Engineer: An isoleucine in one of the target's loops sits between CDR2 and CDR3 of the starting nanobody, and both touch it. The target is a putative fructose-6-phosphate aldolase from Treponema, possibly just one domain of it.

Target sequence: MELMLDTANIDEITEGIGWLPVSGITTNPTILKRERPADFFAHLKKIKSVCKNICPLHVQVSSGRCDEMLDDAERIIRELGSDTFVKIPVTQDGLAAIKALSATGRHVTATAVYSTVQGALAMMSGANYIAVYYNRIMNIGSDPDRVIRELSGLTASSNGDCKILGASFKNTGQLVAAFVNGAESCTASCDILKSGANFGSVRDAVDAFNRDWKSMYGDKTIAKL

Starting nanobody: QVQLVESGGGLVQAGGSLRLSCAASGRTSSIYAMGWFRQAPGKEREIVGAINWKSGGTYYADSVRGRVTISRDYAQNTVYLQMNSLKPEDTAVYYCAALKRYGLLGVLKASGYDYWGQGTQVTVSS

Modelled complex:
């Protein structure tokens, strides 16, 4: 299982690397809007530096036409390096772009996947990740668990070349459901991940344990007894 | 399970170059990153650099930055460490290591790695 951070905030990435097993960073225009970077590439180079070039970036193209998507991909790779995953929305133009990028050995994340057929076509076109929009699928009255299960079954023939990436989570229940249904990878916001570890009931239990410990041994930790 | 075999070590004069190889076998699809480490006599094992297996992204320690390159042959499941402008302080046993599905902090520390090669001696004479 792989866990990615869905953010472009430098402080969130730095913090998340410190406490979570972060395997990658995903971005999109909506995430970047929160940061409003004056210099797009300078900001992403800072993220890449914080990640020591080891946690790969997934960077989304800014256009809807295949030829413009390919120009965006070339610029992203030139500025950020060939280890960057280019995120392409799965449309007719997007499928053409994925096929072209894959044919030249580029790393591609197919994004905005709502249906099994969308993901299957992207997989056949050579995408390395299929980003399934969990909560957005639910919002249109479809079954994201089934989409992930069906796509996960199809990845069995890819020899690990294609992975299902759960995305678009509103809560930790959706994140867990994506993994359980066969997503090998998930990306989530830092707020979602923190909510999984910072329940009030857990804090109350830990505070009670700490009071009981202090009642016996004061401020001495076990290591300092 | 993953097996790692280093090769290419030896004696080289200061200013020279050497290329180390690490052949990986077994369940290589589970590898997240490959690391190169070195251990000089009486010192702790230290990172030289690492490569993300899928993306090809590379990290280099400050002590070797600009003098080493890590690359991979994906088809051969082999990682290379090209070392240039070698100095006597580069003398050490060099180890290849593999890390399964772990985050950035695991990649930078020897304790994060699951599988290790036997090591290959590099000696740089003055």
């Amino acid at each position: 299982m792989e866990l990615m951070l869905d953010t472009a905030n430098i402080d969130e990435i730095t913090e998340g690397i410190g406490w979570l097993p972060v395997s990658g960073i995903t971005t999109n225009p909506t995430i970047l809007k929160r940061e409003r970077p004056a210099d797009f590439f300078a900001h992403l180079k800072k993220i890449k530096s914080v990640c020591k070039n080891i946690c790969p970036l997934h960077v989304q193209v800014s256009s809807g036409r295949c030829d413009e998507m390919l120009d965006d991909a070339e610029r992203i790779i030139r500025e950020l390096g060939s280890d960057t995953f280019v995120k392409i929305p799965v449309t007719q133009d997007g499928l053409a772009a994925i096929k072209a990028l894959s044919a030249t050995g580029r790393h591609v994340t197919a994004t905005a996947v709502y249906s099994t057929v969308q993901g299957a076509l992207a997989m056949m076109s050579g995408a390395n990740y299929i980003a399934v929009y969990y909560n957005r699928i639910m919002n249109i009255g479809s079954d994201p668990d089934r989409v992930i299960r069906e796509l996960s079954g199809l990845t069995a023939s890819s020899n690990g070349d294609c992975k299902i990436l759960g995305a678009s989570f509103k809560n930790t229940g959706q994140l867990v459901a994506a993994f359980v249904n066969g997503a090998e990878s998930c990306t989530a916001s830092c707020d979602i991940l923190k909510s999984g570890a910072n329940f009030g009931s857990v804090r109350d239990a830990v505070d009670a344990f700490n009071r009981d410990w202090k009642s016996m041994y004061g401020d001495k930790t076990i290591a300092k007894l | 399970q993953v097996q790692l075999v280093e090769s290419g070590g030896g004696l080289v004069q200061a200013g020279g170059s050497l290329r180390l190889s690490c052949a990986a076998s077994g369940r290589t699809s589970s590898i997240y990153a490959m690391g190169w480490f070195r251990q000089a006599p009486g010192k702790e094992r230290e990172i030289v650099g690492a490569i993300n297996w899928k993306s090809g992204g590379t990290y280099y320690a400050d002590s070797v930055r600009g003098r080493v390159t890590i690359s991979r042959d994906y088809a051969q499941n082999t990682v290379y460490l090209q070392m240039n402008s070698l100095k006597p302080e580069d003398t050490a046993v060099y180890y290849c290591a593999a890390l399964k599905r772990y985050g950035l902090l695991g990649v930078l520390k020897a304790s994060g790695y699951d599988y290790w090669g036997q090591g290959t001696q590099v000696t740089v004479s003055s």

Analyst: That is the target's Ile54, numbering sequentially along each chain rather than by an antibody scheme. Every structure and binding effect here is computed, and none is measured. Each round is compared with the baseline, the best design so far.

Engineer: The first swap is K54I, in CDR2. The binder's Lys54 rests on the target's Phe85 and hydrogen-bonds to its Gly160 backbone, near the like-charged Lys163. Would the swap make the binder better?

Analyst: Probably not; predicted binding is far worse, with no reliable placement on the target. Isoleucine removes the charge repulsion, but it is shorter and cannot donate a side-chain hydrogen bond, which likely matters more.

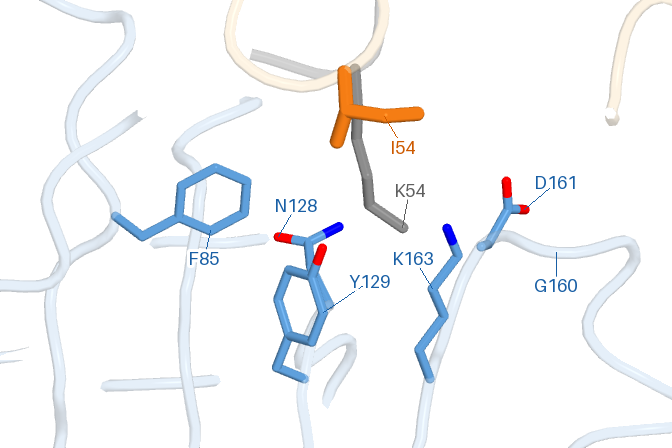
K54I laid onto the earlier pose near the target's Phe85, Gly160 and Lys163, with the old side chain gray, the new one orange and target residues blue. Dashes in these pictures mark polar contacts in a single prediction; the text goes by what most predictions agree on, which may be fewer bonds.

Engineer: In CDR3, Gly103 only grazes the target's Pro21 and Val22. Does G103R tend to improve or spoil binding?

Analyst: It tends to spoil it in the predictions. Arginine merely brushes Pro21, while the binder's Leu104 loses the target's Lys52 and its Leu105 loses Ile17 and Gly18. The large side chain seems to unsettle its neighbors.

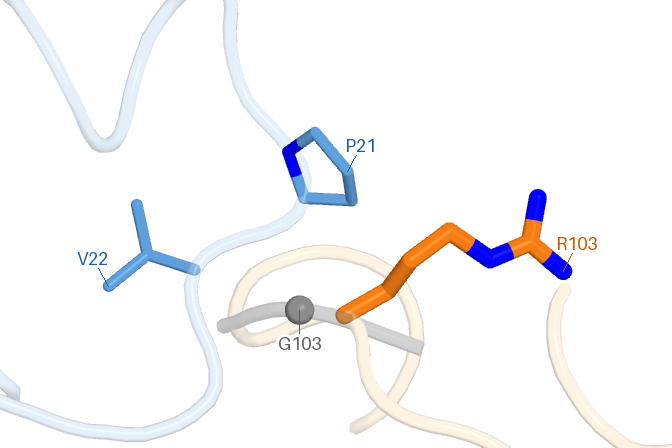
G103R beside the target's Pro21 and Val22.

Engineer: Next door, Tyr102 makes faint contact with the target's Ser23. Gain, loss or no change from Y102Q?

Analyst: No real change is predicted, so tyrosine stays. Glutamine hydrogen-bonds to the target's Met1 backbone and lies against Glu2 and Ser23. Such bonds may gain little over those it could make with water.

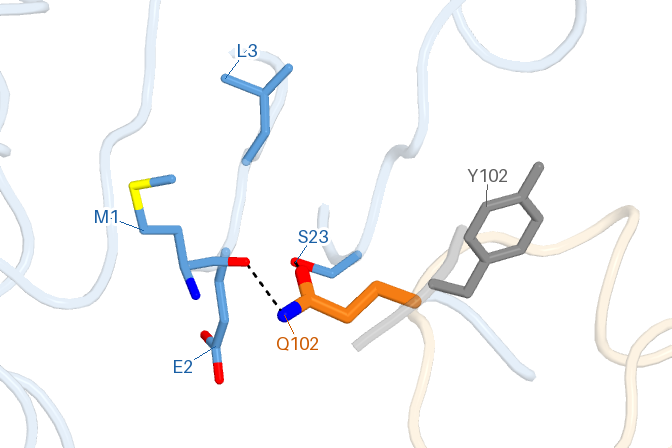
Y102Q with the target's Met1, Glu2 and Ser23.

Engineer: In CDR2, Ser55 sits against the target's Pro56 and Asp83, with a backbone hydrogen bond to His107. Gly57 skims the target's Asn53, Ile54 and Asp83. Would S55Q and G57K together make the binder better?

Analyst: Probably not; the pair looks far worse, and no dependable complex is predicted. Both swaps add bulk where the loop runs close to the target, so crowding is plausible, but this round cannot separate them.

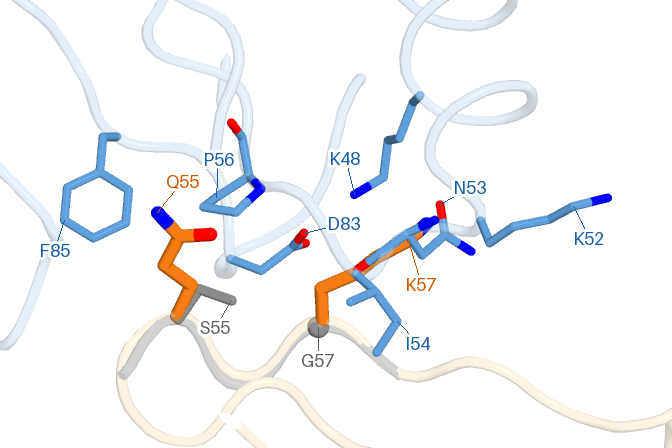
S55Q and G57K laid onto the earlier pose near the target's Asn53, Ile54, Pro56 and Asp83.

Engineer: Gly106, in CDR3, has no lasting contact with the target. Does G106A tend to help or hurt?

Analyst: It tends to help predicted binding, and Ala106 enters the baseline. Alanine makes no lasting contact either, so the contacts don't explain this. It allows fewer backbone conformations than glycine and may steady the loop.

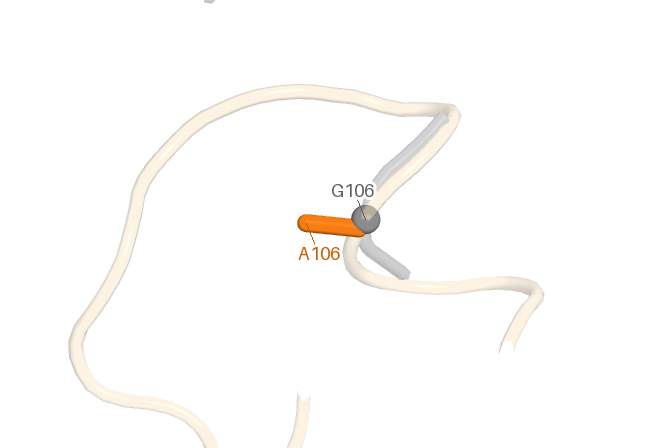
G106A, with no target residue close enough to draw.

Engineer: Asn52, in CDR2, hydrogen-bonds to the backbone of the target's Ile54. Gain, loss or no change from N52Q?

Analyst: A large predicted loss, leaving the binder's position uncertain. Glutamine carries the same amide one carbon farther out. A backbone partner can hardly move to meet it, so length is probably critical.

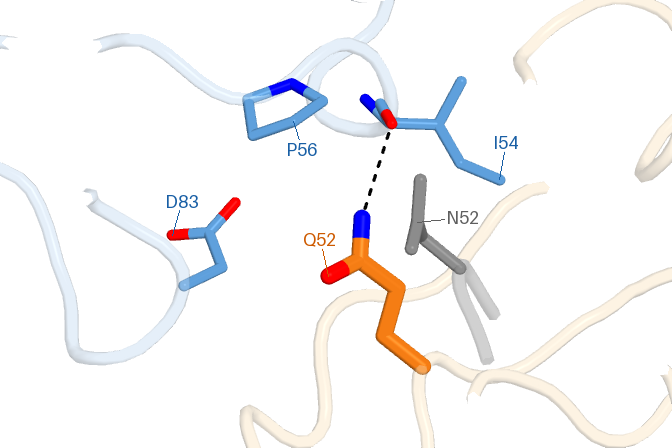
N52Q near the target's Ile54, Pro56 and Asp83.

Engineer: The binder's Lys54 still bonds to the target's Gly160 backbone, close to Lys163. Would K54R make the binder better?

Analyst: Probably, yes; predicted binding improves, and Arg54 joins the baseline. It hydrogen-bonds to the target's backbone at both Asn128 and Gly160, and lies against Tyr129 and Lys163. Its broad, flat guanidinium offers more donors and more surface, apparently enough to outweigh the like charge nearby.

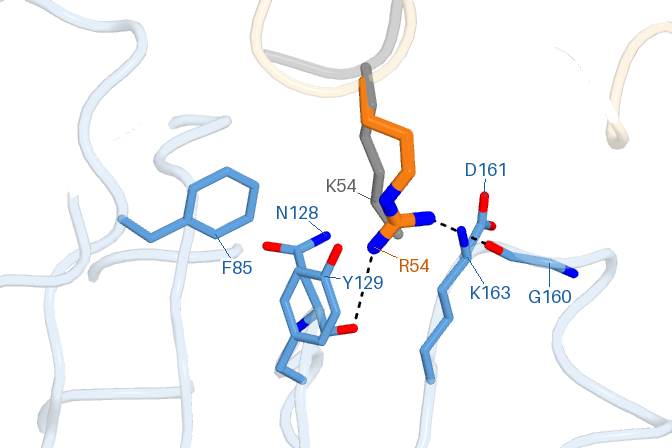
K54R among the target's Asn128, Tyr129, Gly160 and Lys163.

Engineer: Now R54V, replacing the arginine that holds the target's Asn128, Gly160, Tyr129 and Lys163. Does that tend to improve or spoil binding?

Analyst: It spoils predicted binding badly. Valine only grazes the target's Phe85 and His107. Like isoleucine, it seems to lack both the reach and the donors for those backbone groups.

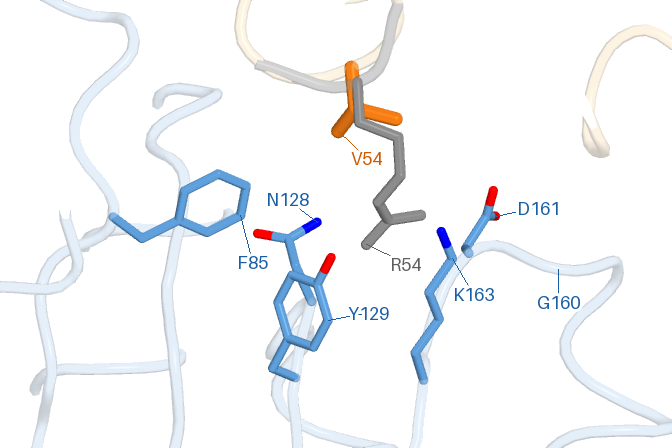
R54V with the target's Phe85, Asn128, Tyr129, Gly160 and Lys163.

Engineer: R54S puts a hydroxyl in place of the same arginine and its backbone bonds. Gain, loss or no change?

Analyst: A large predicted loss. Serine makes only glancing contact with the target's Ser82 and Asp83. Being able to hydrogen-bond presumably does little when the partners are out of reach.

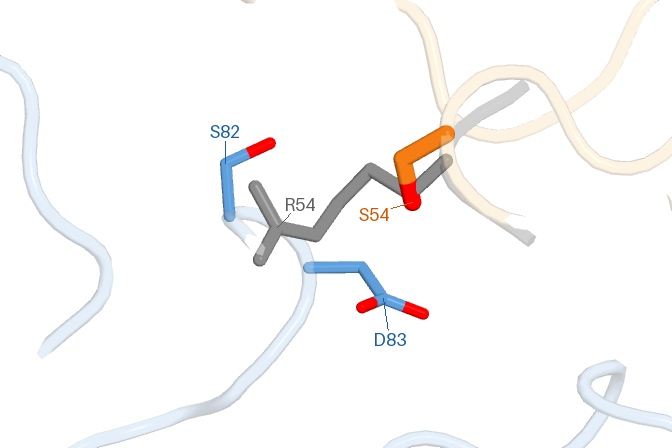
R54S near the target's Ser82 and Asp83, with the old binder laid onto the new pose.

Engineer: Back to Gly103 and its light touch on the target's Pro21 and Val22. Would G103I make the binder better?

Analyst: Probably not; it looks worse in the predictions. Isoleucine does settle against Pro21, so the contacts don't account for the decline. As with arginine, its bulk may suit this bend of CDR3 poorly.

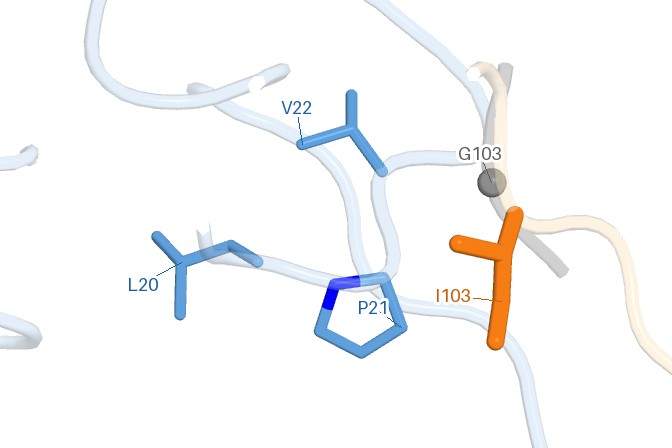
G103I beside the target's Leu20, Pro21 and Val22.

Engineer: This round combines S55A and G103N. Ser55 touches the target's Pro56, Asp83 and His107, and Gly103 still skims Pro21 and Val22. Does the pair tend to improve or spoil binding?

Analyst: It tends to improve predicted binding, and both swaps enter the baseline. Ala55 keeps the backbone bond to His107 and nestles against the target's Pro56 and Phe85, a natural setting for a methyl group. Asn103 has no persistent contact.

Elsewhere, the binder's Asn52 now also leans on the target's Ile54. Arg54 trades its bond to Gly160 for bonds to Tyr129 and the Asp161 backbone, while Tyr32, in CDR1, lets go of the target's Ser23. A snugger CDR2 may be the reason, but neither swap is tested alone, so neither can take the credit.

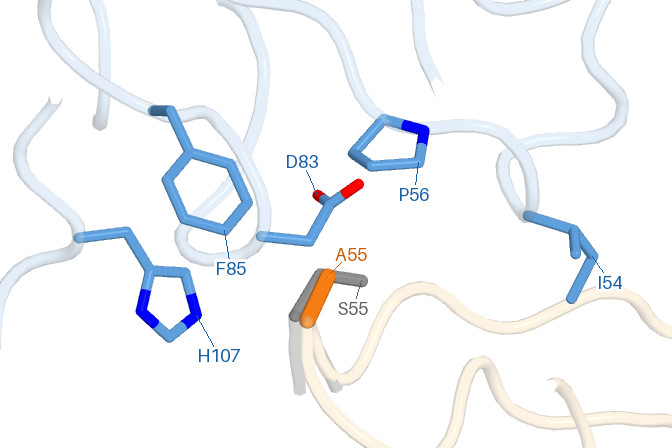
S55A with the target's Pro56, Asp83, Phe85 and His107.

Engineer: Ala50, in CDR2, just brushes the target's Ile54. Gain, loss or no change from A50W?

Analyst: A large predicted loss, with no convincing bound arrangement. Light contact need not mean spare room. Tryptophan probably crowds Ile54 or the binder residues already gathered around it.

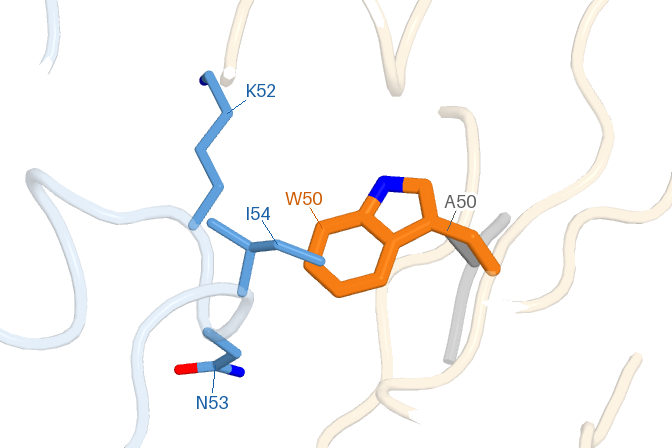
A50W near the target's Lys52, Asn53 and Ile54.

Engineer: Gly57 still lies lightly against the target's Asn53, Ile54 and Asp83. Would G57H make the binder better?

Analyst: Probably not; predicted binding is far worse, and the binder finds no reliable position. The ring may not fit, or the loop may need glycine's backbone freedom. Either would also suit the earlier result with lysine here, though that round changed Ser55 too.

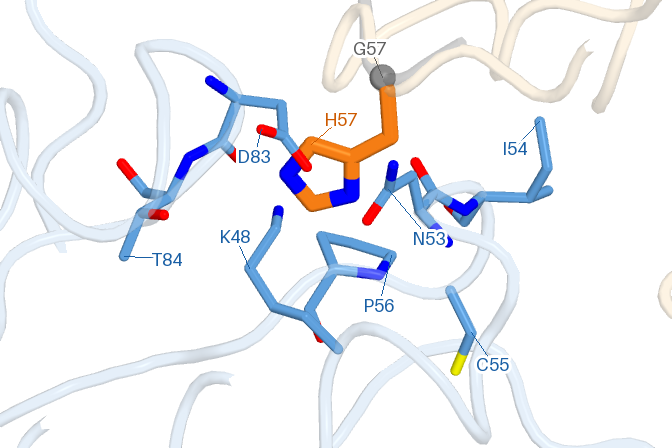
G57H laid onto the earlier pose near the target's Asn53, Ile54 and Asp83.

Engineer: Leu104, in CDR3, fits against the target's Ile17, Cys51, Lys52 and Ile54. Does L104S tend to help or hurt?

Analyst: It tends to hurt predicted binding. Serine hydrogen-bonds to the target's Val22 backbone and touches Cys55. The binder's Tyr32 regains Ser23 and its Leu108 meets Lys52, but Tyr102 loses a bond to the target's Glu2 that the baseline now has. The new contacts seem a poor trade for leucine's cover of a largely hydrophobic patch.

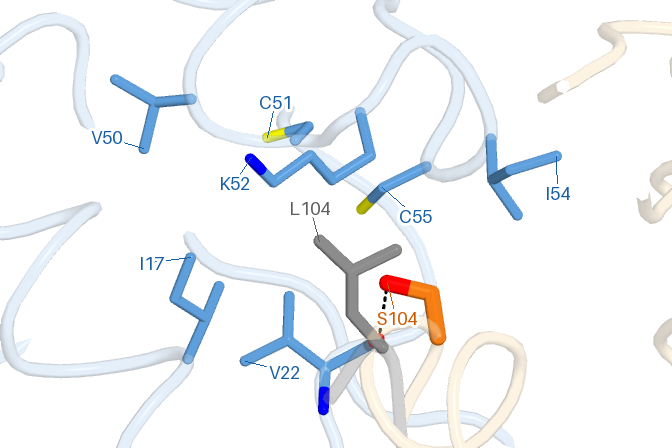
L104S among the target's Ile17, Val22, Cys51, Ile54 and Cys55.

Engineer: Arg54 now bonds to the target's Tyr129 and to its backbone at Asn128 and Asp161, while lying along Lys163. Gain, loss or no change from R54N?

Analyst: A large predicted loss. Asparagine only skims the target's His107, and the whole binder shifts. Its Asn52 no longer leans on the target's Ile54, and Tyr102 loses Glu2 and Pro21. The amide has donors but, like serine, is probably too short to deliver them.

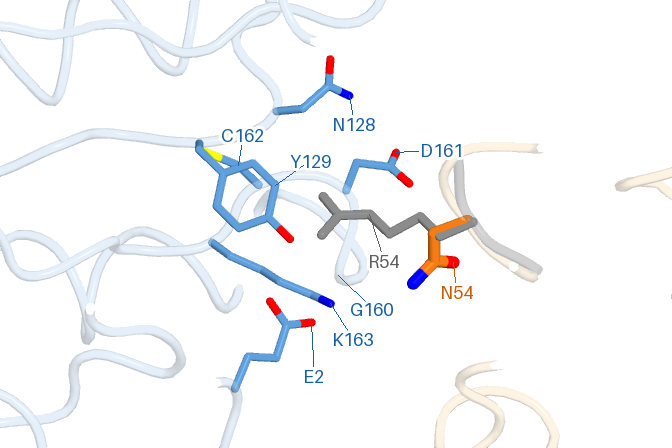
R54N with the target's Asn128, Tyr129, Asp161 and Lys163.

Engineer: L104I keeps the size of the leucine that contacts the target's Ile17, Cys51, Lys52 and Ile54. Would it make the binder better?

Analyst: Probably not; it looks worse in the predictions. Isoleucine keeps Ile17, Cys51 and Lys52 and adds Val22 and Cys55, but misses Ile54. Again the binder's Leu108 meets Lys52, and Tyr102 loses its bond to the target's Glu2. Both replacements give up Ile54, which suggests that leucine's shape matters as well as its hydrophobicity.

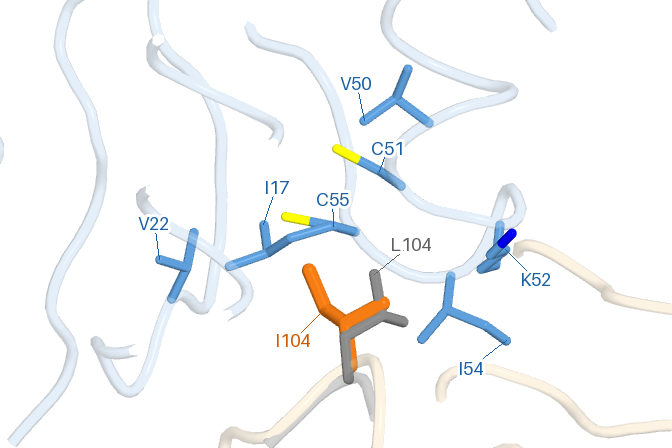
L104I among the target's Ile17, Val22, Cys51, Ile54 and Cys55.

Engineer: Val107, in CDR3, also presses on the target's Ile54. Does V107P tend to improve or spoil binding?

Analyst: It spoils predicted binding badly. Proline holds no steady contact and the binder moves, with its Tyr59 leaving the target's Ile54 and Tyr102 leaving Glu2 and Pro21. Proline restricts the backbone and removes its amide hydrogen, which likely reshapes the loop.

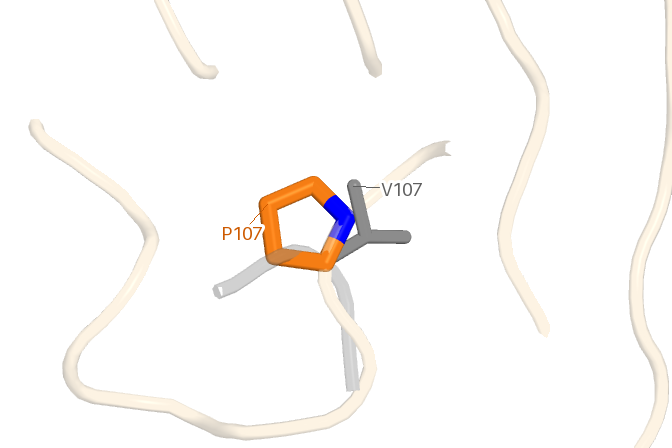
V107P with the old binder laid onto the new pose and no target residue close enough to draw.

Engineer: Which design comes out best overall?

Analyst: The one carrying K54R, S55A, G103N and G106A. It is predicted to bind far better than the start, and its interface is modelled with confidence.

Final nanobody: QVQLVESGGGLVQAGGSLRLSCAASGRTSSIYAMGWFRQAPGKEREIVGAINWRAGGTYYADSVRGRVTISRDYAQNTVYLQMNSLKPEDTAVYYCAALKRYNLLAVLKASGYDYWGQGTQVTVSS

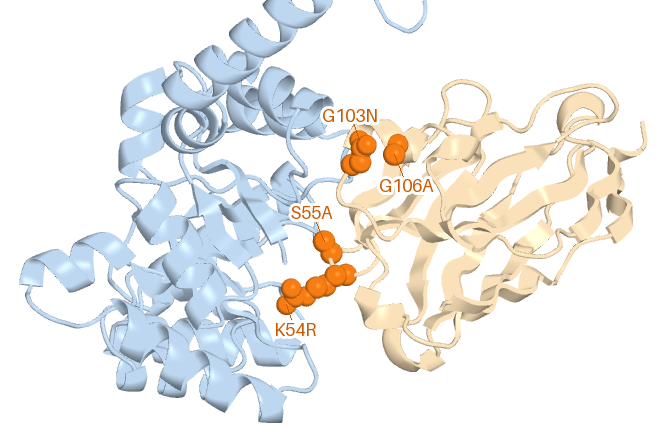
The whole final complex, with the target pale blue, the binder pale orange and side chains that differ from the start as orange spheres.

Engineer: So what does this target want from a binder?

Analyst: The predictions favor a close fit around the target's Ile54, supplied by the binder's Asn52, Tyr59, Leu104 and Val107. Position 52 prefers the shorter amide, and position 104 prefers leucine, which joins Leu105 on the target's Ile17. Binder position 54 needs a long hydrogen-bond donor, arginine being the best tried, to reach the target's Asn128, Tyr129 and Asp161 despite the nearby Lys163.

They also favor alanine at binder position 106, and a small Ala55 against the target's Pro56 and Phe85, though that is supported only together with Asn103. Tyr102 meets the target's Glu2, Pro21 and Ser23, but glutamine does about as well where it is tried. On the binder, the predictions argue against shorter side chains at 54, bulk at 50 or 57, arginine or isoleucine at 103, and proline at 107.